User: My target is a GxxExxY protein from Hyphomicrobiales, possibly a single domain of it, and my binder is an antibody Fv.

Target: MTLRLLHLRGLIETARLDLSTEKATQADIEALFTARLQPGSIIREARLSAADIPDFLVGDVVVEVKIGGSAAEILRQLDRYAQHDRVGSLLLVTNVPMRLPQAIRGKPAAVARLGVSWI

Starting Fv: VH: QVQLVQSGAEVKKPGASVKVSCKASGYTFTPKISNWVRQATGQGLEWMGWMDDKNGETGYAQKFQGRVTMTRNTSISTAYMELSSLRSEDTAVYYCARLGPIDDGKITFGLDVWGQGTTVTVSS VL: QSVLTQPPSVSAAPGQKVTISCSGSSSNIGRFDVYWYQQLPGTAPKLLIYSNNNRPSGIPDRFSGSKSGTSATLGITGLQTGDEADYYCGTEGNSPSQAFVFGGGTKLTVL

Folding the sequences together gives this model.
Amino acid sequence: MTLRLLHLRGLIETARLDLSTEKATQADIEALFTARLQPGSIIREARLSAADIPDFLVGDVVVEVKIGGSAAEILRQLDRYAQHDRVGSLLLVTNVPMRLPQAIRGKPAAVARLGVSWI
Amino acid sequence: QVQLVQSGAEVKKPGASVKVSCKASGYTFTPKISNWVRQATGQGLEWMGWMDDKNGETGYAQKFQGRVTMTRNTSISTAYMELSSLRSEDTAVYYCARLGPIDDGKITFGLDVWGQGTTVTVSS
Amino acid sequence: QSVLTQPPSVSAAPGQKVTISCSGSSSNIGRFDVYWYQQLPGTAPKLLIYSNNNRPSGIPDRFSGSKSGTSATLGITGLQTGDEADYYCGTEGNSPSQAFVFGGGTKLTVL
């Protein structure tokens, strides 16, 4: 766990986010990042390649939002992202009850759990 | 205003342990990330580790892995750093510092509030 | 040996300008924002510059920061005798075992 992952995870877990759809959650996270991070540090739908487009790249941190879905498929997707040199660490934002290894291809990884604290 | 107030100076023998406290006031202790930094006389700053004050997760510098333990008591807004198997090289001023709070505007990765320091002297 | 390299000392007369350099690499300054800390004699460090070039409230505008590539610079104009201190650059690290990286420090003497 890096301090950047700790801060981003903490920011998301304390925010009130619309969890009705993945798109709504992504829109709320975009607004949250725009309000709380330094200007220009956020890339929405960052194209690492034609096939690998994480929801956000914050500096070198991949942030991927998953509402529902298969833990195995999510992990495979993060593994693909971790192959790119532009990616230094990974943050999964999800309501799926799953764990990540502490590192994916040697890159730190963490989970921000949705719905933990809203008041 | 935010303050970090540390425990007083300590004198220890080699092989002993020391536990330094850092009490926070002027903000909610959690969710904050405490850091510990030491400075030997006439030397630079040396980062020791971080602790997430909410859940107790820690990350320690390689040099201190196995000798340092960081804990907290959230009911009294206090973080602790314990260093065991002390050597004369551990003689230093030990600082606690806060990594800027998530809820106070823009996130930074700077250590924005520092305690006054705790002098630890290790001598035979 | 410090990962971030600073000159050990600099000096200038009151009213003059000084710069303090901080040299790193693509794995630290090239990836992450730079922070500057002032440590007055006998005191704890104080955050002076954050996110490369921003001043916390209460820091006068004669203190400035900049970053280019893998190097950063602290500028101080209108030097005062009260500016005599140690100055450290810092950045976040990219591993669990090194979350912060500090420069070796620069002693500023105001002659």

Where is the site?

Model: It spans the target's N-terminal helix, including Leu3, Arg4, His7 and Arg9, the stretch from Ala35 to Pro39, and loops carrying Asp60 and Asp85. Nothing here is measured: all structures and binding effects are model predictions.

Binder residues carry HC (heavy chain) or LC (light chain); unlabelled residues are the target's. Numbering runs sequentially along each chain. Each mutant is compared with the parent sequence, the best design so far.

User: Does HC Asp103Pro + LC Asn94Arg hurt or help binding?

Model: It is predicted to help, and this mutant becomes the parent sequence. HC position 103 has no lasting target contact either way. LC Asn94 grazes Asp60, whereas the arginine grazes Thr2 and Gly88. Elsewhere, HC Phe109 gains packing against Leu8 and Leu37, while LC Phe32 leaves Arg4. The benefit may be indirect.

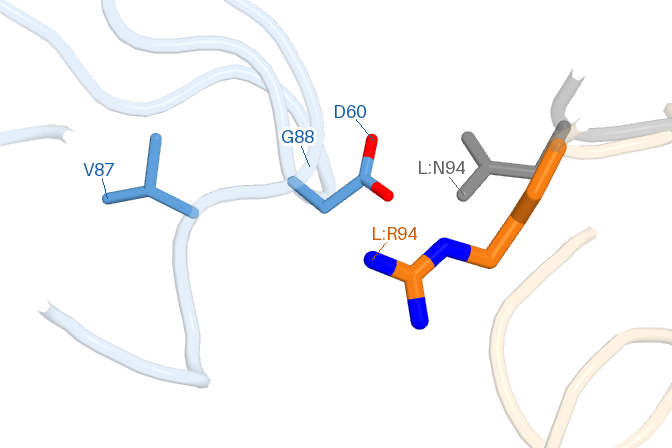
LC Asn94Arg with Asp60, Val87 and Gly88, showing the old side chain in gray, the new in orange and target residues in blue. These views use one predicted model apiece and draw its polar contacts as dashes; the text goes by what most predictions agree on, which may be fewer bonds.

User: With HC Asn35Asp + HC Lys106Leu + HC Phe109Asn, is the complex more or less stable?

Model: Much less stable, the model predicts. HC Asn109 touches Leu3 and hydrogen-bonds to His7, but gives up the ring's packing on Arg4, Leu8 and Leu37. HC Leu106 cannot make lysine's hydrogen bonds to the target backbone, HC Asp35 loses a glancing Leu3 contact, and the salt bridge from LC Glu92 to Arg4 breaks.

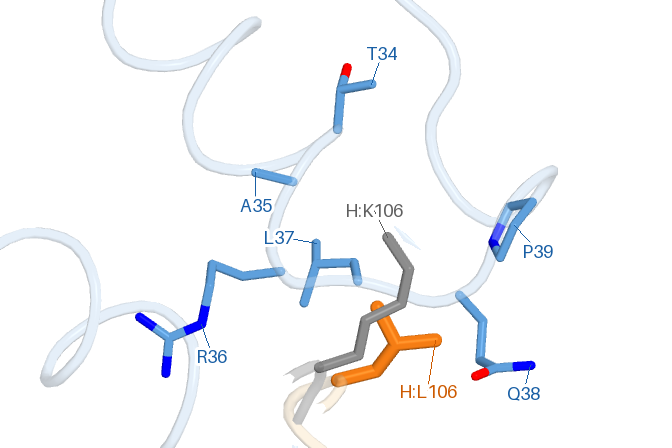
HC Lys106Leu beside target residues Thr34 through Pro39.

User: Does HC Lys106Arg + LC Ala99Pro make the binder stick better?

Model: No, predicted binding is worse. HC Arg106 keeps hydrogen bonds to the backbone of Thr34 and Leu37 but misses Ala35. LC Pro99 rests on Leu3 as alanine does. HC Thr108 loses its backbone hydrogen bond to His7 and HC Phe109 leaves Leu37, suggesting a disturbed CDR-H3.

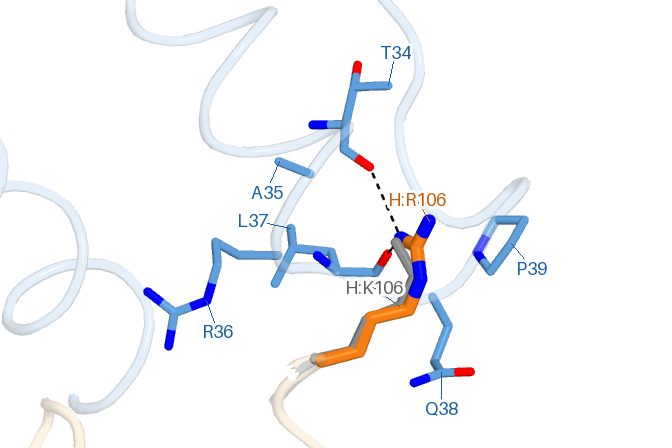
HC Lys106Arg beside target residues Thr34 through Pro39.

User: How does HC Leu99Tyr + LC Asn54Thr change engagement with the target?

Model: It greatly weakens modelled engagement. HC Tyr99 keeps leucine's His7 contact and adds Leu3, but LC Thr54 no longer brushes Gln38, and HC Thr108 loses its bond to His7. The bulky ring may crowd the base of CDR-H3, though the contacts hardly explain so large a drop.

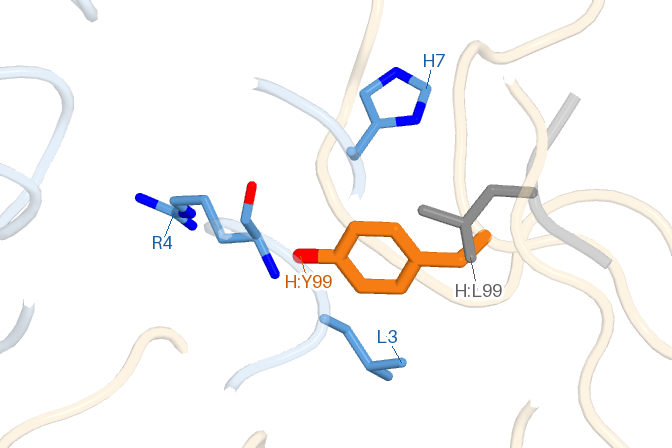
HC Leu99Tyr with target Leu3, Arg4 and His7.

User: Does HC Asn35Phe + LC Arg31Asn help or hurt?

Model: It hurts predicted binding badly. LC Arg31, in CDR-L1, forms a salt bridge with Asp60 and a hydrogen bond to the Asp85 backbone; the shorter, neutral asparagine makes neither. HC Phe35 settles against Leu3, but HC Asp52 loses its salt bridge to Arg9.

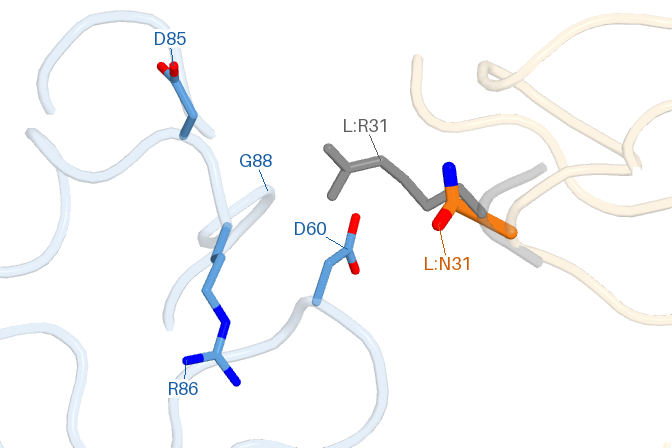
LC Arg31Asn with target Asp60, Asp85, Arg86 and Gly88.

User: Would HC Lys106Arg + HC Ile107Met make the complex more or less stable?

Model: Less stable, by prediction. HC Arg106 again misses Ala35. HC Met107 keeps His7, Leu11 and the backbone bond to Arg36, but loses isoleucine's packing on Arg36 and Leu37. A branched side chain may fit better here, although the two substitutions cannot be separated.

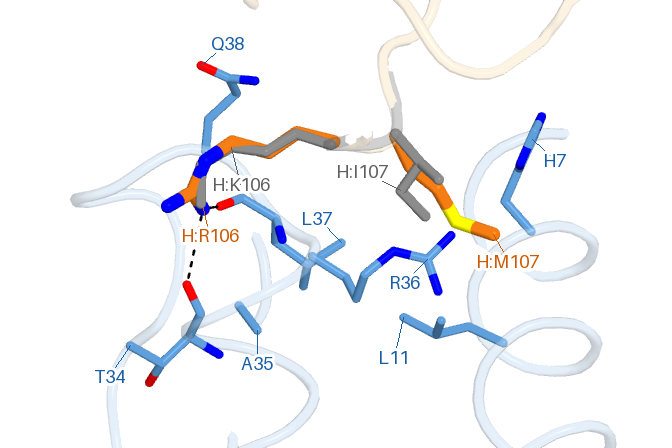
HC Lys106Arg + HC Ile107Met with target His7, Leu11 and Thr34 through Gln38.

User: Does HC Glu57Ala + HC Gly105Arg + LC Gly93His improve binding?

Model: No, computed binding is far worse. HC Ala57 removes a CDR-H2 salt bridge to Arg9. HC Arg105 keeps the backbone bond to Arg36, and LC His93 loses a faint Thr2 contact. The missing charge pair probably matters, and replacing glycines may also strain the loops.

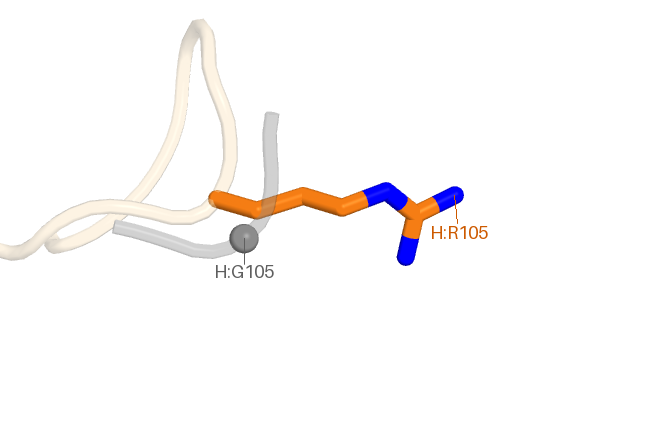
HC Gly105Arg, with no target residue near enough to be drawn.

User: What does HC Ile33Val + HC Phe109Ser do to engagement?

Model: It sharply weakens predicted engagement. HC Ser109 only skims Leu3 and His7, where phenylalanine lies against Arg4, His7, Leu8 and Leu37. In CDR-H1, HC Val33 keeps Leu6 but loses His7. Both side chains shrink, plausibly leaving the helix poorly covered.

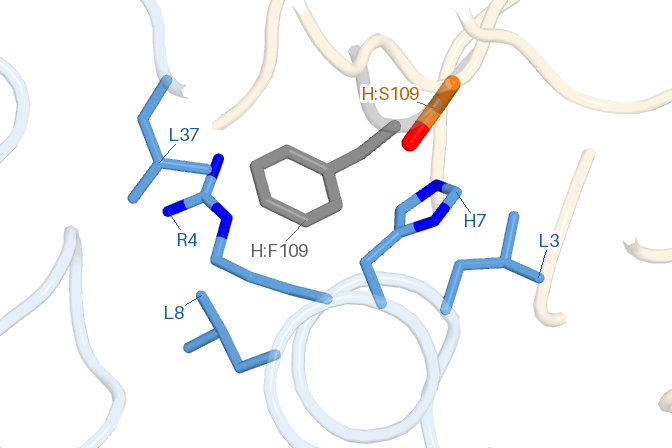
HC Phe109Ser with target Leu3, Arg4, His7, Leu8 and Leu37.

User: Does HC Ile107Val + HC Phe109Leu hurt or help?

Model: It hurts greatly in the model. HC Val107 keeps His7 and its backbone bond, but stops packing against Leu11, Arg36 and Leu37. HC Leu109 loses Leu8 and Leu37. Being hydrophobic seems insufficient without the size to reach these leucines.

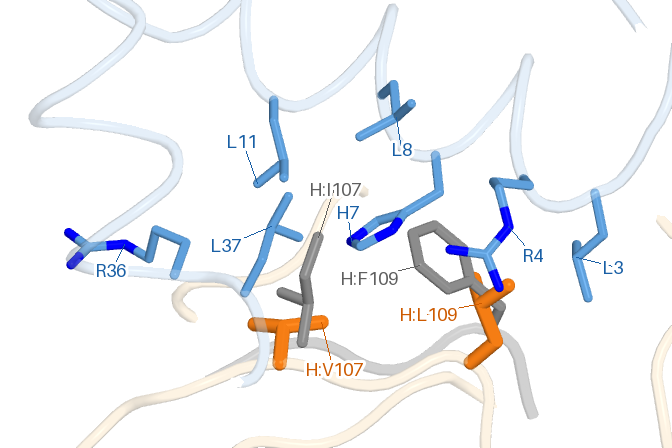
HC Ile107Val + HC Phe109Leu with target residues including His7, Leu8, Leu11 and Leu37.

User: Is the complex more or less stable with HC Lys32Ser + HC Phe109Tyr?

Model: It is expected to be less stable. HC position 32 has no persistent target contact before or after. HC Tyr109 keeps Arg4, His7 and Leu37 but loses Leu8, perhaps because its hydroxyl suits that nonpolar surface poorly. HC Ile107 also leaves Leu37.

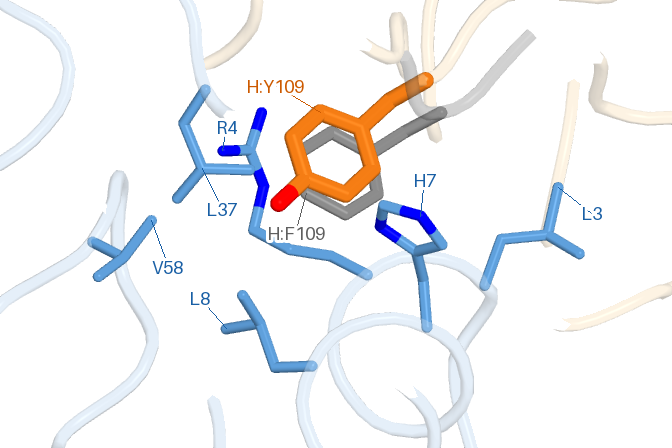
HC Phe109Tyr with target residues including Arg4, His7, Leu8 and Leu37.

User: Does HC Pro101Glu + HC Phe109Glu + LC Tyr50Asn make it stick better?

Model: No, predicted binding is much worse. HC Glu101 gains a salt bridge to Arg36 and HC Glu109 one to Arg4, but LC Glu92 loses its own to Arg4, and the ring's contacts with His7, Leu8 and Leu37 vanish. LC framework position 50 grazes Gln38 either way. The new charge pairs apparently cannot offset these losses.

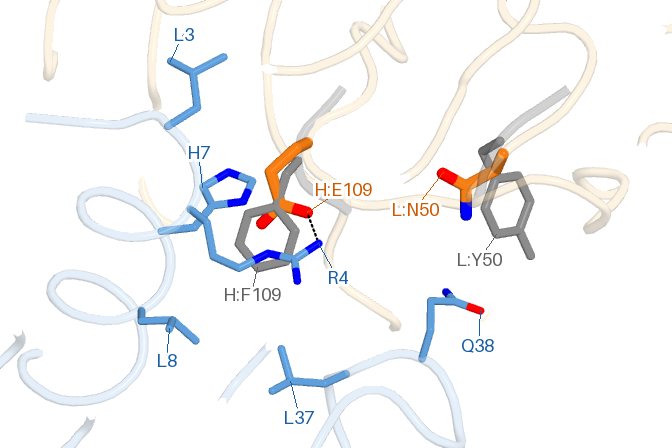
HC Phe109Glu + LC Tyr50Asn with target residues including Arg4, Leu8, Leu37 and Gln38.

User: How does HC Trp50Arg + HC Phe109Tyr affect engagement?

Model: It severely weakens computed engagement. The model cannot place this mutant reliably, so its contacts are unknown. In the parent sequence, HC Trp50 covers Met1, Leu3 and Leu6, a greasy patch unlikely to suit arginine.

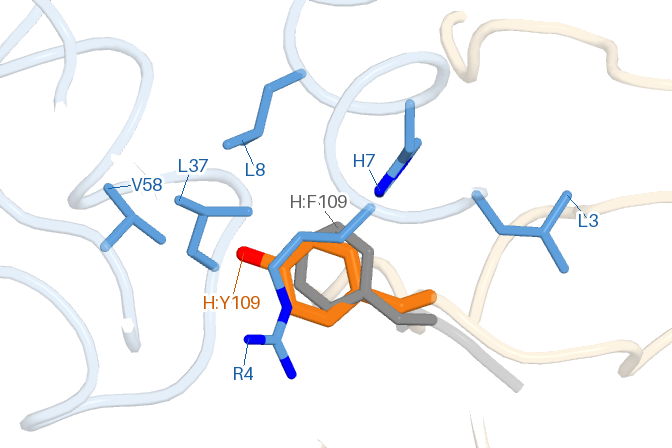
HC Phe109Tyr with target Leu3, Arg4, His7, Leu8, Leu37 and Val58.

User: Does HC Asp53Glu + LC Asn54Lys + LC Ala99Pro help or hurt?

Model: It helps predicted binding, and the parent sequence takes on all three. LC Pro99, in CDR-L3, adds Thr2 to alanine's Leu3 contact. LC Lys54 brushes Pro39 as well as Gln38, HC position 53 stays out of contact, and HC Lys106 gains Pro39. The same proline appears in an earlier losing mutant, so it cannot take sole credit.

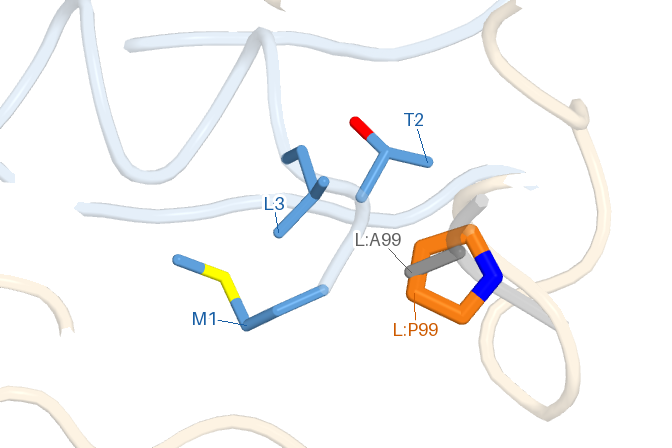
LC Ala99Pro with target Met1, Thr2 and Leu3.

User: Would HC Leu99Pro + HC Lys106Phe leave the complex more or less stable?

Model: More stable, as modelled, and both enter the parent sequence. HC Phe106 gives up lysine's hydrogen bonds but still lies along Arg36 through Pro39, and HC Pro99 retains His7. HC Ile107 gains a backbone bond to Gln38 and HC Thr108 regains one to His7, although HC Ile33 and HC Phe109 lose His7. Together, the substitutions may seat the CDR-H3 backbone better.

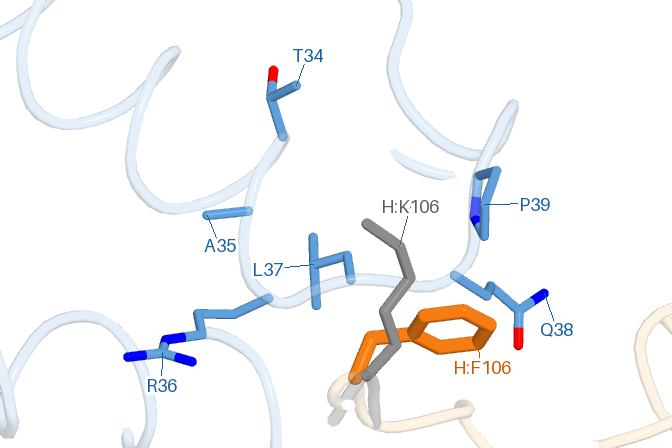
HC Lys106Phe beside target residues Thr34 through Pro39.

User: Does HC Pro31Gln + LC Glu92Tyr improve binding?

Model: No, it is predicted to be far worse, with no trustworthy placement of the mutant. In the parent sequence, HC Pro31 nestles against His7, Gly10 and Leu11, while LC Glu92 pairs with Arg4. Losing either the close fit or the charge could be responsible.

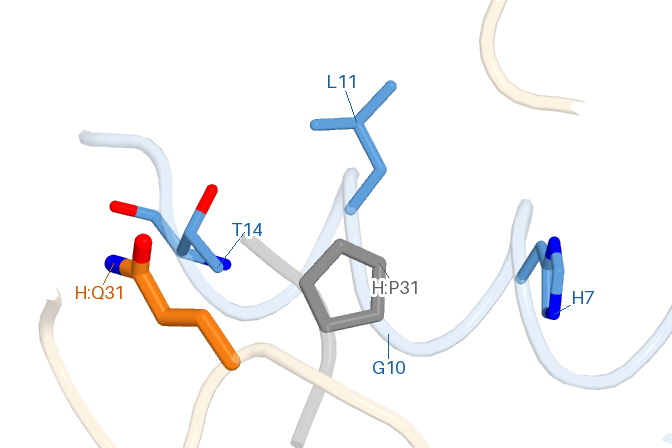
HC Pro31Gln laid onto the parent sequence's pose, with target His7, Gly10, Leu11 and Thr14.

User: How does HC Phe106Ser + HC Thr108Leu + HC Phe109Tyr change engagement?

Model: It weakens predicted engagement. HC Ser106 trades broad packing for a hydrogen bond to Gln38. HC Leu108 keeps its His7 bond and adds Gln38, while HC Tyr109 gains His7 but loses Leu37, Gln38 and Val58. The salt bridge from LC Asp33 to Arg4 also goes. Reduced packing around Leu37 is a plausible cause.

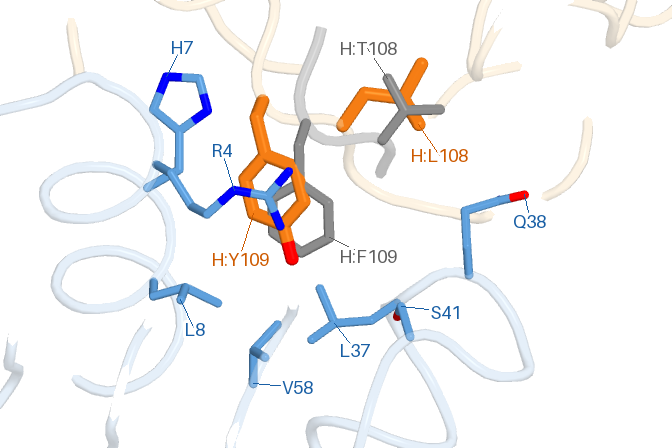
HC Thr108Leu + HC Phe109Tyr with target residues including His7, Leu37, Gln38 and Val58.

User: Which design is best overall?

Model: The one carrying HC Asp53Glu + HC Leu99Pro + HC Asp103Pro + HC Lys106Phe + LC Asn54Lys + LC Asn94Arg + LC Ala99Pro, which is predicted to bind far better than the start.

Final Fv: VH: QVQLVQSGAEVKKPGASVKVSCKASGYTFTPKISNWVRQATGQGLEWMGWMDEKNGETGYAQKFQGRVTMTRNTSISTAYMELSSLRSEDTAVYYCARPGPIPDGFITFGLDVWGQGTTVTVSS VL: QSVLTQPPSVSAAPGQKVTISCSGSSSNIGRFDVYWYQQLPGTAPKLLIYSNNKRPSGIPDRFSGSKSGTSATLGITGLQTGDEADYYCGTEGRSPSQPFVFGGGTKLTVL

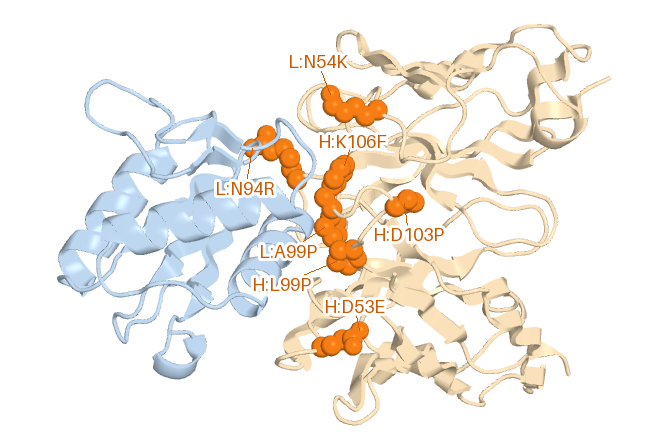
The whole final complex, with the target pale blue, the binder pale orange and side chains that differ from the start as orange spheres.

User: What does this target want from a binder?

Model: The predictions favor a hydrophobic core: phenylalanine at HC 109 against Leu8 and Leu37, isoleucine at HC 107 with its backbone bonded to Arg36 and Gln38, and tryptophan at HC 50 over Met1, Leu3 and Leu6. Phenylalanine at HC 106 is favored together with proline at HC 99, and compact prolines fit at HC 31 and LC 99.

Around that core, they favor complementary charges: HC Asp52 and HC Glu57 for Arg9, LC Asp33 and LC Glu92 for Arg4, HC Lys54 for Glu13, and LC Arg31 for Asp60.

They disfavor shrinking core side chains or making them polar, even with tyrosine at HC 109, and removing the charged partners of Arg4, Arg9 or Asp60. Mutants with arginine at HC 106 or tyrosine at HC 99 also fare poorly. Because every mutant combines substitutions, each single-position preference remains an inference.